# Editing a minibinder against a DUF403 domain-containing protein

The target is a DUF403 domain-containing protein from Sulfolobaceae.

Target sequence: MIKSTAYKVYWTGRYLERIENIARFGVYLANNGISIQEMNNILGVKDAFLYISNEFQLLREDIRGFGDEAVMNALSSLETTIYAKRDNLSKYFADILNTIIYLENMVEENLKPQFVSIMPKKQEEIGSQEKIKKS

Starting binder sequence: MTRGQRFARSFEFLLLLLARQGYSAEEVRDLFKEFVKDDPDVSPKDIEEIDELVEEVIEEFNREYRRQ

Structure prediction before any mutation:
């Protein structure tokens, strides 16, 4: 594992948080009848749709460097929601929010030990114990 | 959501990745802070609040994985 992968993982987290945050506020604002134009002002962006798609493209580039099949499938699902119709803003942002949370879960699972069986709490100690002591 | 929570995802992912590779929590914290300082969207106030976030995430990680 090299520092470039760690850097991509850091930025993956940042891009995920940015998209999730916009989507969460988007749901709230849409449910309160706020127009997309006013949403842009409130969120401090020129174009929330463009912001999300640009962040997604950066996310995809970094996540590709370490994502497994489950992560990449979840990423494809998120892409579908991002480019879906926007005729119902509440639904649009809610679909992004639900899908990005699922992707975040898949990234977390990808970074954990691949097999989580009913083991005594030795799995972490076997790996983490040795990893912790290397420093 | 607290101000520090905006960085929780990145640190949680880094901690999982690097602890699996044998890095200590302190080493992961130091690397995370280096990346944060290079992040153009991070303010000095964000940096001040990150220490509390890091300690919370490390405590939760230890509770979930060290108790195993």
């Amino acid at each position: 594992m090299i520092k470039s992968t760690a850097y991509k993982v850091y930025w993956t987290g940042r891009y995920l948080e940015r998209i999730e945050n916009i989507a969460r506020f988007g749901v709230y604002l849409a449910n309160n009848g706020i127009s997309i134009q006013e949403m842009n002002n409130i969120l401090g962006v020129k174009d929330a749709f463009l912001y999300i798609s640009n962040e997604f493209q950066l996310l995809r580039e970094d996540i590709r460097g370490f994502g497994d099949e489950a992560v990449m499938n979840a990423l494809s699902s998120l892409e579908t929601t991002i480019y879906a119709k926007r005729d119902n803003l509440s639904k649009y942002f809610a679909d992004i929010l639900n899908t990005i949370i699922y992707l975040e879960n898949m990234v977390e699972e990808n970074l954990k030990p691949q097999f989580v069986s009913i083991m005594p709490k030795k799995q972490e100690e076997i790996g983490s114990q040795e990893k912790i002591k290397k420093s | 959501m607290t101000r520090g929570q905006r960085f929780a995802r990145s640190f949680e992912f880094l901690l999982l990745l690097l602890a699996r590779q044998g890095y200590s929590a302190e080493e992961v914290r130091d690397l995370f802070k280096e990346f944060v300082k290079d992040d153009p969207d991070v303010s000095p106030k964000d940096i001040e609040e990150i220490d509390e976030l890091v300690e919370e995430v490390i405590e939760e990680f230890n509770r979930e994985y060290r108790r195993q």

All structures and binding outcomes described here are computed, and none has been measured.

## Trial 1: F to W at position 7, R to Y at position 20, L to F at position 31

In the binder's first helix, F7 rests against target R14 and R20 hydrogen-bonds to the backbone of target N110, L111 and K112. In the second, L31 grazes target A6.

Predicted affinity falls sharply, so the starting design remains the running best. The binder shifts, with Y20 against target P113 and F31 against target K3. Losing the backbone hydrogen bonds plausibly contributes.

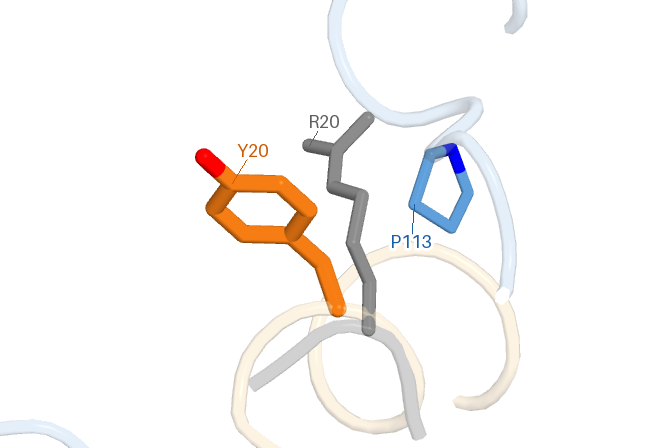
R to Y at position 20 near target P113, with the old side chain gray, the new one orange and target residues blue. The close-ups each come from a single predicted structure, whose polar contacts are dashed; the description keeps to bonds found in a majority of the models.

## Trial 2: S to V at position 10, R to G at position 66, R to S at position 67

Binder S10, in the first helix, hydrogen-bonds to the backbone of target Y10 and R14, while the two tail arginines make little or no contact.

The variant scores level with the running best and is set aside. In a shifted pose, V10 lies against target Y10, G13 and R14, so nonpolar packing may offset the lost hydrogen bonds.

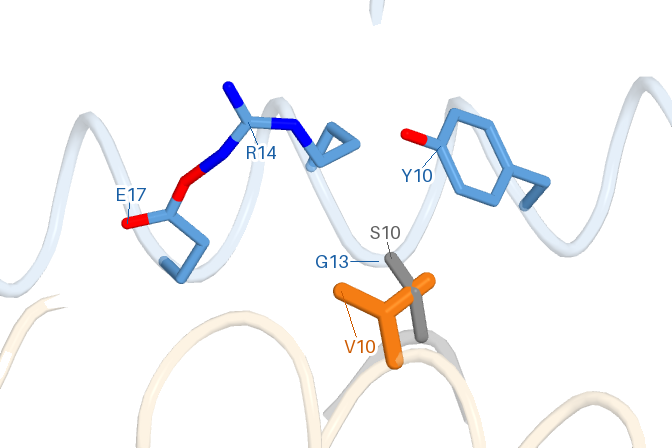
S to V at position 10, with target Y10, G13, R14 and E17.

## Trial 3: S to V at position 10, L to V at position 14, V to A at position 36

Binder S10, L14 and V36 all touch target Y10, and L14 also reaches target A6 and V9.

This combination is predicted to improve binding and becomes the running best. V10 meets target Y10, G13 and R14, V14 keeps target V9 and Y10, and A36 makes only faint contact. Smaller side chains at 14 and 36 may help the binder settle into its shifted pose, though no edit is isolated.

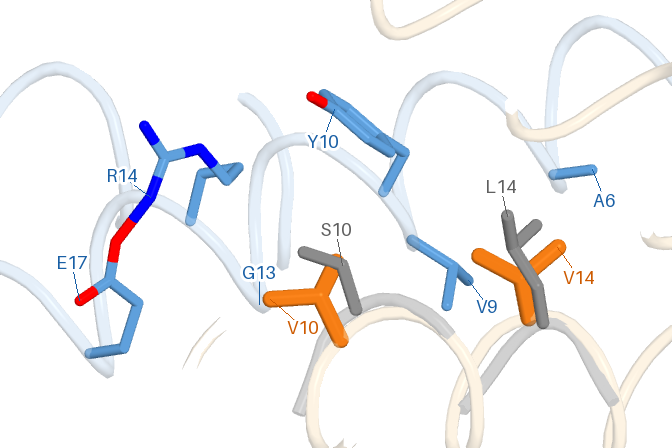
S to V at position 10 and L to V at position 14, with target A6, V9, Y10, G13 and R14.

## Trial 4: V to F at position 10, L to M at position 17, Y to W at position 65

Binder V10 sits against target Y10, G13 and R14, L17 against target I2, T5, A6, V9 and L111, and third-helix Y65 against target P113.

By the model, the variant is far less likely to bind. F10 reaches target L16, V107 and L111, M17 loses target I2 and L111, and W65 disengages. The bulky ring at 10 may force the accompanying shift in pose.

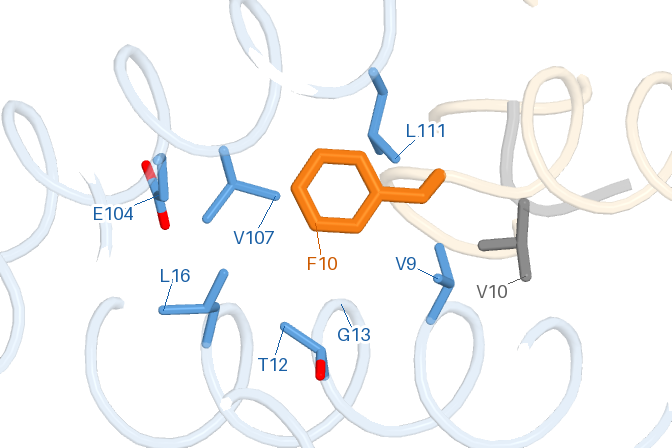
V to F at position 10, with target V9, T12, G13, L16, V107 and L111.

## Trial 5: F to D at position 13, R to L at position 20, D to Q at position 41

Binder F13 covers a largely nonpolar patch around target L16, V107 and L111. R20 bonds to the target N110 backbone, and loop residue D41 pairs with target R18.

Predicted affinity drops steeply, and the binder cannot be placed reliably. Burying a charge in that patch while removing polar anchors is a likely cause.

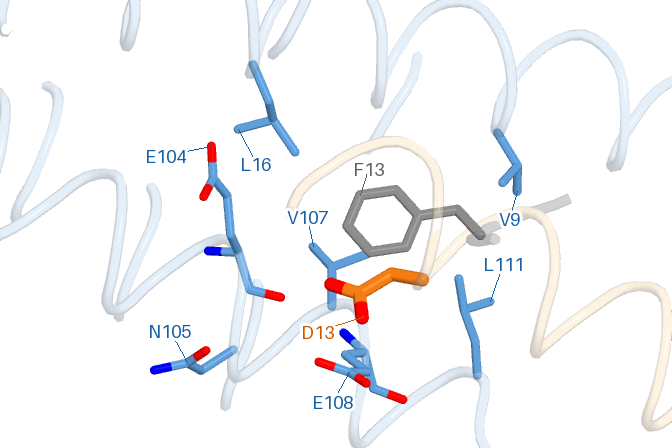
F to D at position 13, overlaid on the earlier pose, with target L16, V107 and L111.

## Trial 6: F to L at position 13, L to F at position 17, Q to N at position 21

Along the binder's first helix, F13 touches target G13, L16, V107, E108 and L111, L17 spans target I2, T5, A6, V9 and L111, and Q21 meets target I2.

The variant scores above the running best and replaces it. L13 gives up target G13 and L16, F17 and N21 keep their predecessors' partners, and binder L31 gains target K3. Moving aromatic bulk one turn along the helix may fit this surface more closely.

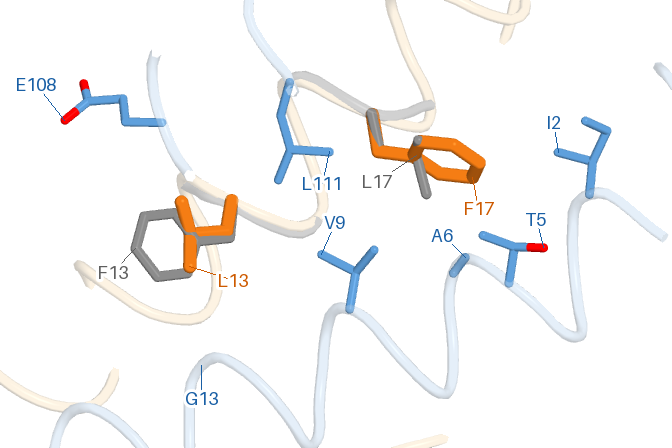
F to L at position 13 and L to F at position 17, with target I2, A6, V9, E108 and L111.

## Trial 7: F to M at position 7, A to P at position 25, V to A at position 28

Binder F7 leans on target R14, whereas A25 and V28 in the second helix have no lasting target contact.

Predicted affinity is essentially unchanged, and the running best stands. M7 touches target Y10 and R14, suggesting that a flexible nonpolar chain can substitute for the ring.

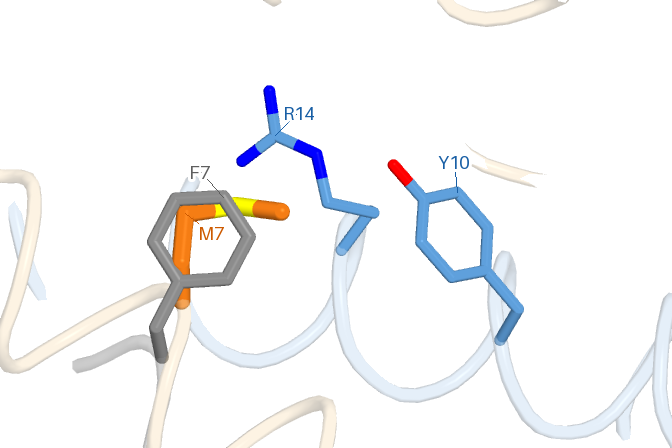
F to M at position 7, with target Y10 and R14.

## Trial 8: R to Y at position 20, E to A at position 27, Y to L at position 65

Binder R20 bonds to the target N110 backbone and touches target P113. Y65 lies against target K112 and P113, while E27 has no regular partner.

The edits are predicted to impair binding. Y20 keeps target P113 without the hydrogen bond, and L65 loses contact, probably loosening the hold on this target loop.

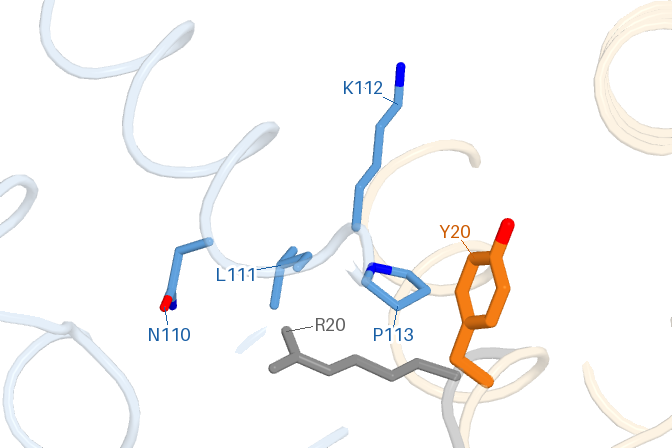
R to Y at position 20, with target N110, L111, K112 and P113.

## Trial 9: R to Q at position 9, V to A at position 14, S to D at position 24

Binder R9 forms salt bridges with target E20 and E104, and V14 contacts target V9 and Y10. Loop residue S24 is off the interface.

The variant scores far below the running best. The pose moves, leaving Q9 and A14 only brushing the target. Lost charge pairing and thinner packing could both contribute.

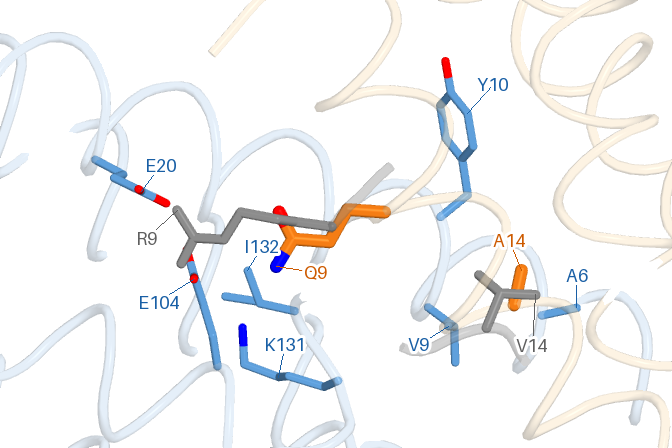
R to Q at position 9 and V to A at position 14, with target V9, Y10, E20 and E104.

## Trial 10: L to F at position 31, D to L at position 38, R to N at position 66

Binder L31 touches target K3, D38 hydrogen-bonds to target Y7, and R66 has no stable partner.

A large fall in predicted affinity follows. F31 retains target K3, L38 cannot make the hydrogen bond, and binder D39 loses its salt bridge to target R18. These losses may matter, as may the bulk of F31, also present in trial 1.

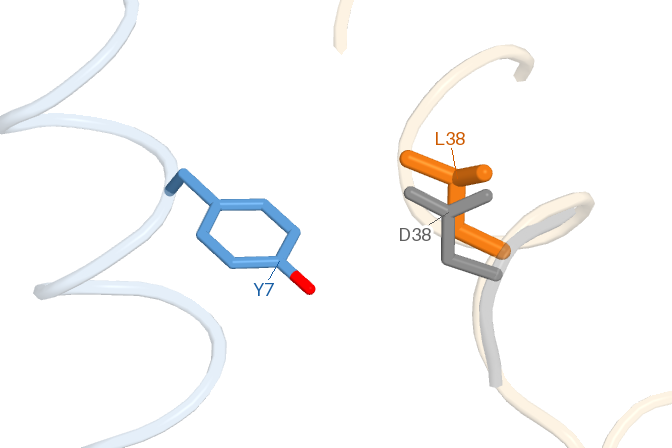
D to L at position 38, with target Y7.

## Trial 11: L to F at position 13, N to Q at position 21, F to L at position 35

Binder L13 contacts target V107, E108 and L111, N21 meets target I2, and second-helix F35 covers target A6, Y7 and Y10.

The model finds this variant much less likely to bind. The edited positions keep their partners, and F13 adds target G13 and L16, but binder V14 loses target V9 and F17 loses target I2. Rings at both 13 and 17 may crowd the interface, or L35 may fill its site less well.

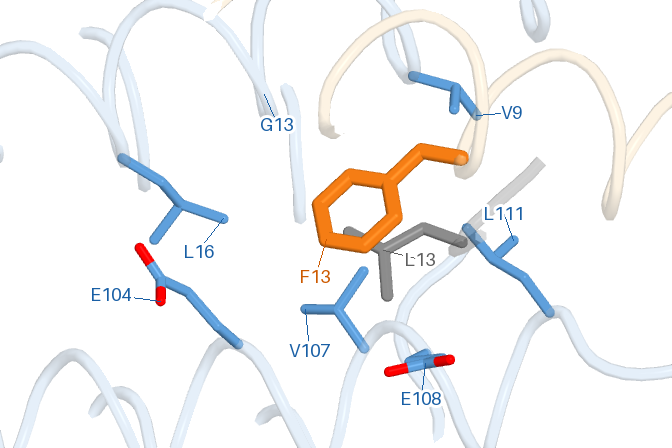
L to F at position 13, with target G13, L16, V107, E108 and L111.

## Trial 12: F to E at position 7, L to R at position 16, D to R at position 39

Binder F7 touches target R14, and L16 touches target L111 and K112. Loop residue D39 hydrogen-bonds to target Y10 and pairs with target R14 and R18.

Predicted affinity falls heavily, and no dependable bound structure emerges. The new arginines would face positive target residues, making repulsion a plausible cause.

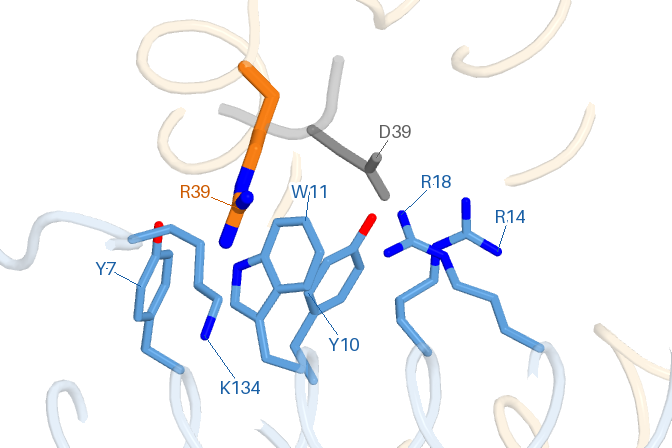
D to R at position 39, overlaid on the earlier pose, with target Y10, W11, R14 and R18.

## Trial 13: F to L at position 32, D to L at position 41, F to M at position 61

Binder F32 rests on target Y10, D41 pairs with target R14 and R18, and F61 skims target P113.

These edits are predicted to impair binding severely. The binder shifts, and all three new residues make little or no contact. New salt bridges to target K3 and K122 apparently cannot replace the lost aromatic packing and arginine pairing.

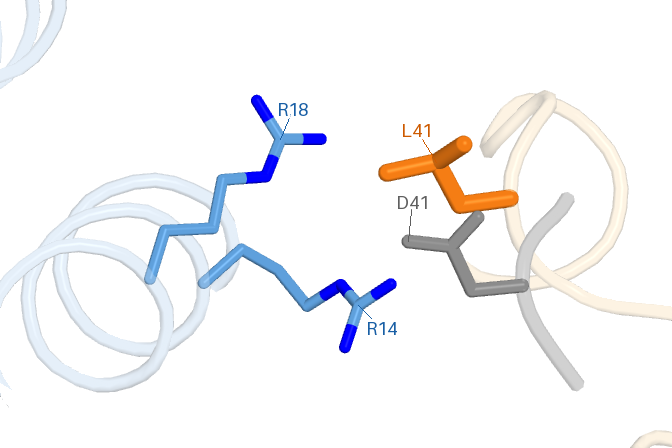
D to L at position 41, with target R14 and R18.

## Trial 14: R to Q at position 6, D to H at position 39, Y to S at position 65

Binder R6 pairs with target E17, D39 with target R14 and R18, and Y65 contacts target K112 and P113.

The design scores far below the running best, and its placement is uncertain. Removing complementary charges along with an aromatic contact probably leaves too little to orient it.

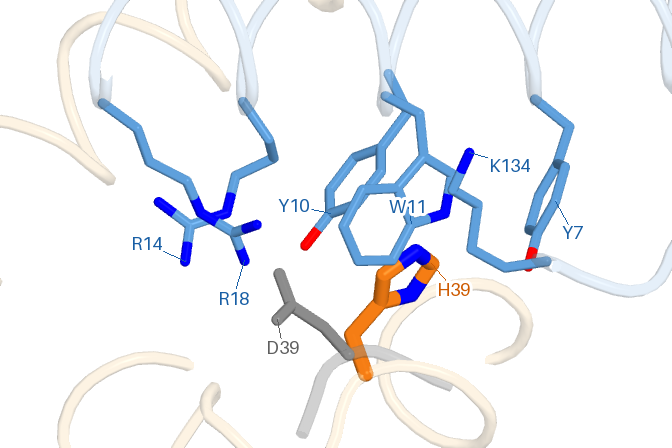
D to H at position 39, overlaid on the earlier pose, with target Y10, W11, R14 and R18.

## Trial 15: V to F at position 14, F to M at position 35, V to I at position 42

Binder V14 and F35 both press against target Y10, which loop residue V42 just reaches.

Binding becomes far less likely by the model, with no trustworthy arrangement of the complex. Phenylalanine may be too large for position 14, although losing the ring at 35 could also matter.

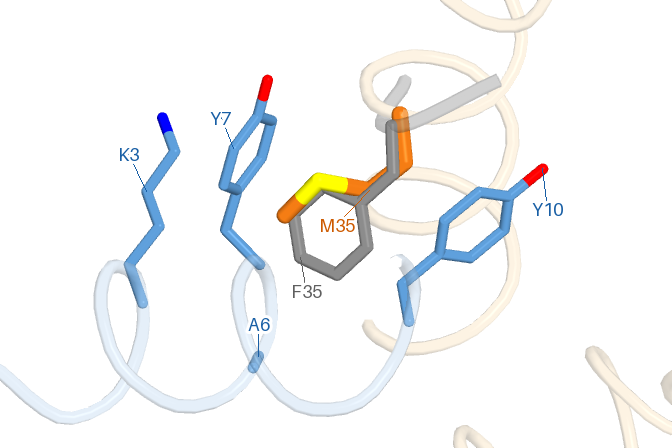
F to M at position 35, with target K3, A6, Y7 and Y10.

## Trial 16: E to R at position 27, D to A at position 38, D to E at position 41

Binder E27 is off the interface, D38 bonds to target Y7, and D41 pairs with target R14 and R18.

Predicted affinity holds roughly steady, and the edits are not kept. Despite a shift, E41 preserves both salt bridges, suggesting that charge matters more than length. The bond to target Y7 and binder D39's bridge to target R18 both disappear, so these losses alone seem unlikely to explain trial 10.

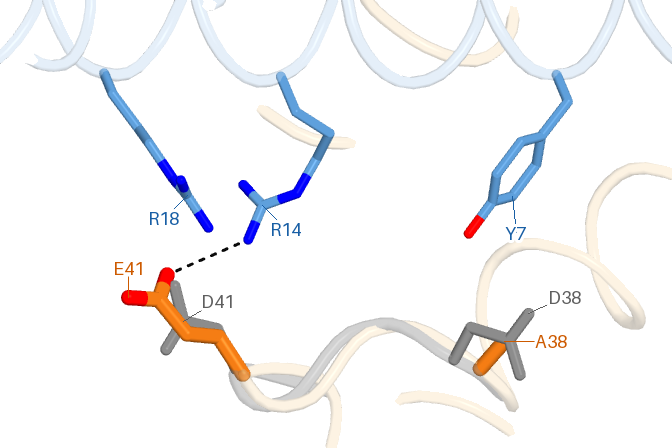
D to A at position 38 and D to E at position 41, with target Y7, R14 and R18.

## Trial 17: R to M at position 6, F to N at position 7, G to V at position 22

Binder R6 pairs with target E17 and touches target N21, F7 meets target R14, and loop residue G22 has no lasting contact.

Predicted affinity falls substantially. M6 keeps its neighbours without the salt bridge, N7 hydrogen-bonds to target R14, and binder L13, L16 and F17 each lose some packing. Lost charge, reduced nonpolar contact or loop strain from replacing glycine could be responsible.

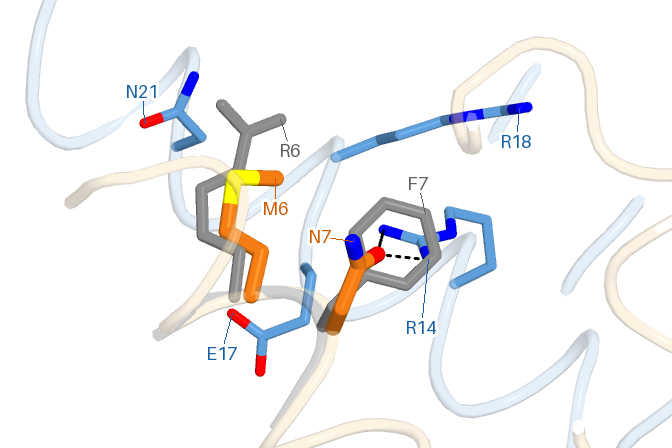
R to M at position 6 and F to N at position 7, with target R14, E17, R18 and N21.

## Trial 18: G to E at position 4, F to M at position 7, R to K at position 9

Binder G4 has no regular partner, F7 touches target R14, and R9 bridges target E20 and E104.

The variant scores about even with the running best, which is retained. M7 still meets target R14 and K9 keeps both salt bridges, so preserving the chemistry appears sufficient.

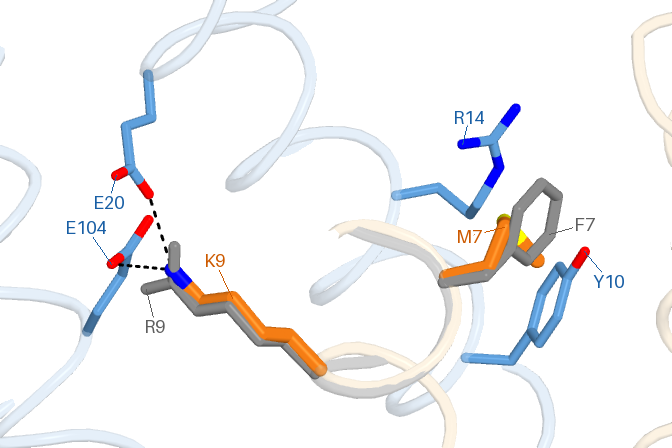
F to M at position 7 and R to K at position 9, with target Y10, R14, E20 and E104.

## The retained edits at positions 10, 13, 14, 17, 21 and 36

The overall best design combines the edits of trials 3 and 6. It scores far above the starting design, and its interface is predicted with confidence.

Final binder sequence: MTRGQRFARVFELVLLFLARNGYSAEEVRDLFKEFAKDDPDVSPKDIEEIDELVEEVIEEFNREYRRQ

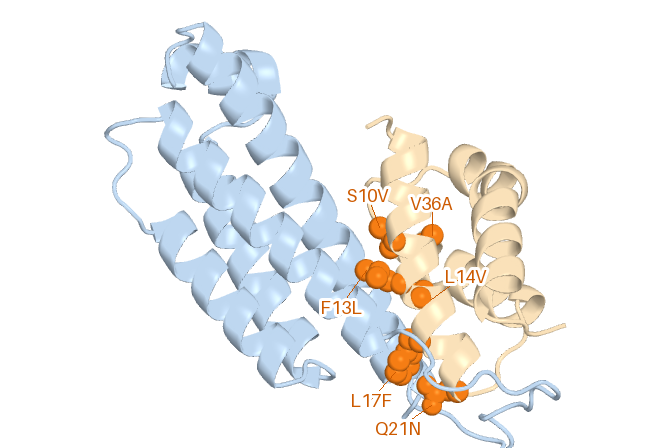
The final complex, with the target pale blue, the binder pale orange and side chains that differ from the start as orange spheres.

The predictions favor a closely fitted nonpolar core, though grouped edits make each position's role an inference. On the binder, this means compact valines at 10 and 14, leucine at 13 alongside phenylalanine at 17, and aromatic rings at 32 and 35 against target Y10. Position 7 accepts phenylalanine or methionine.

Around that core, they favor positive binder residues at 6 and 9, facing target E17, E20 and E104, and acidic ones at 39 and 41, facing target R14 and R18. Binder R20 and Y65 hold the region from target N110 to P113. Changes to avoid are large rings at 10, 14 or 31, charges at 13 or 16, loss of the backbone hydrogen bond from R20, and neutralizing or reversing the paired charges.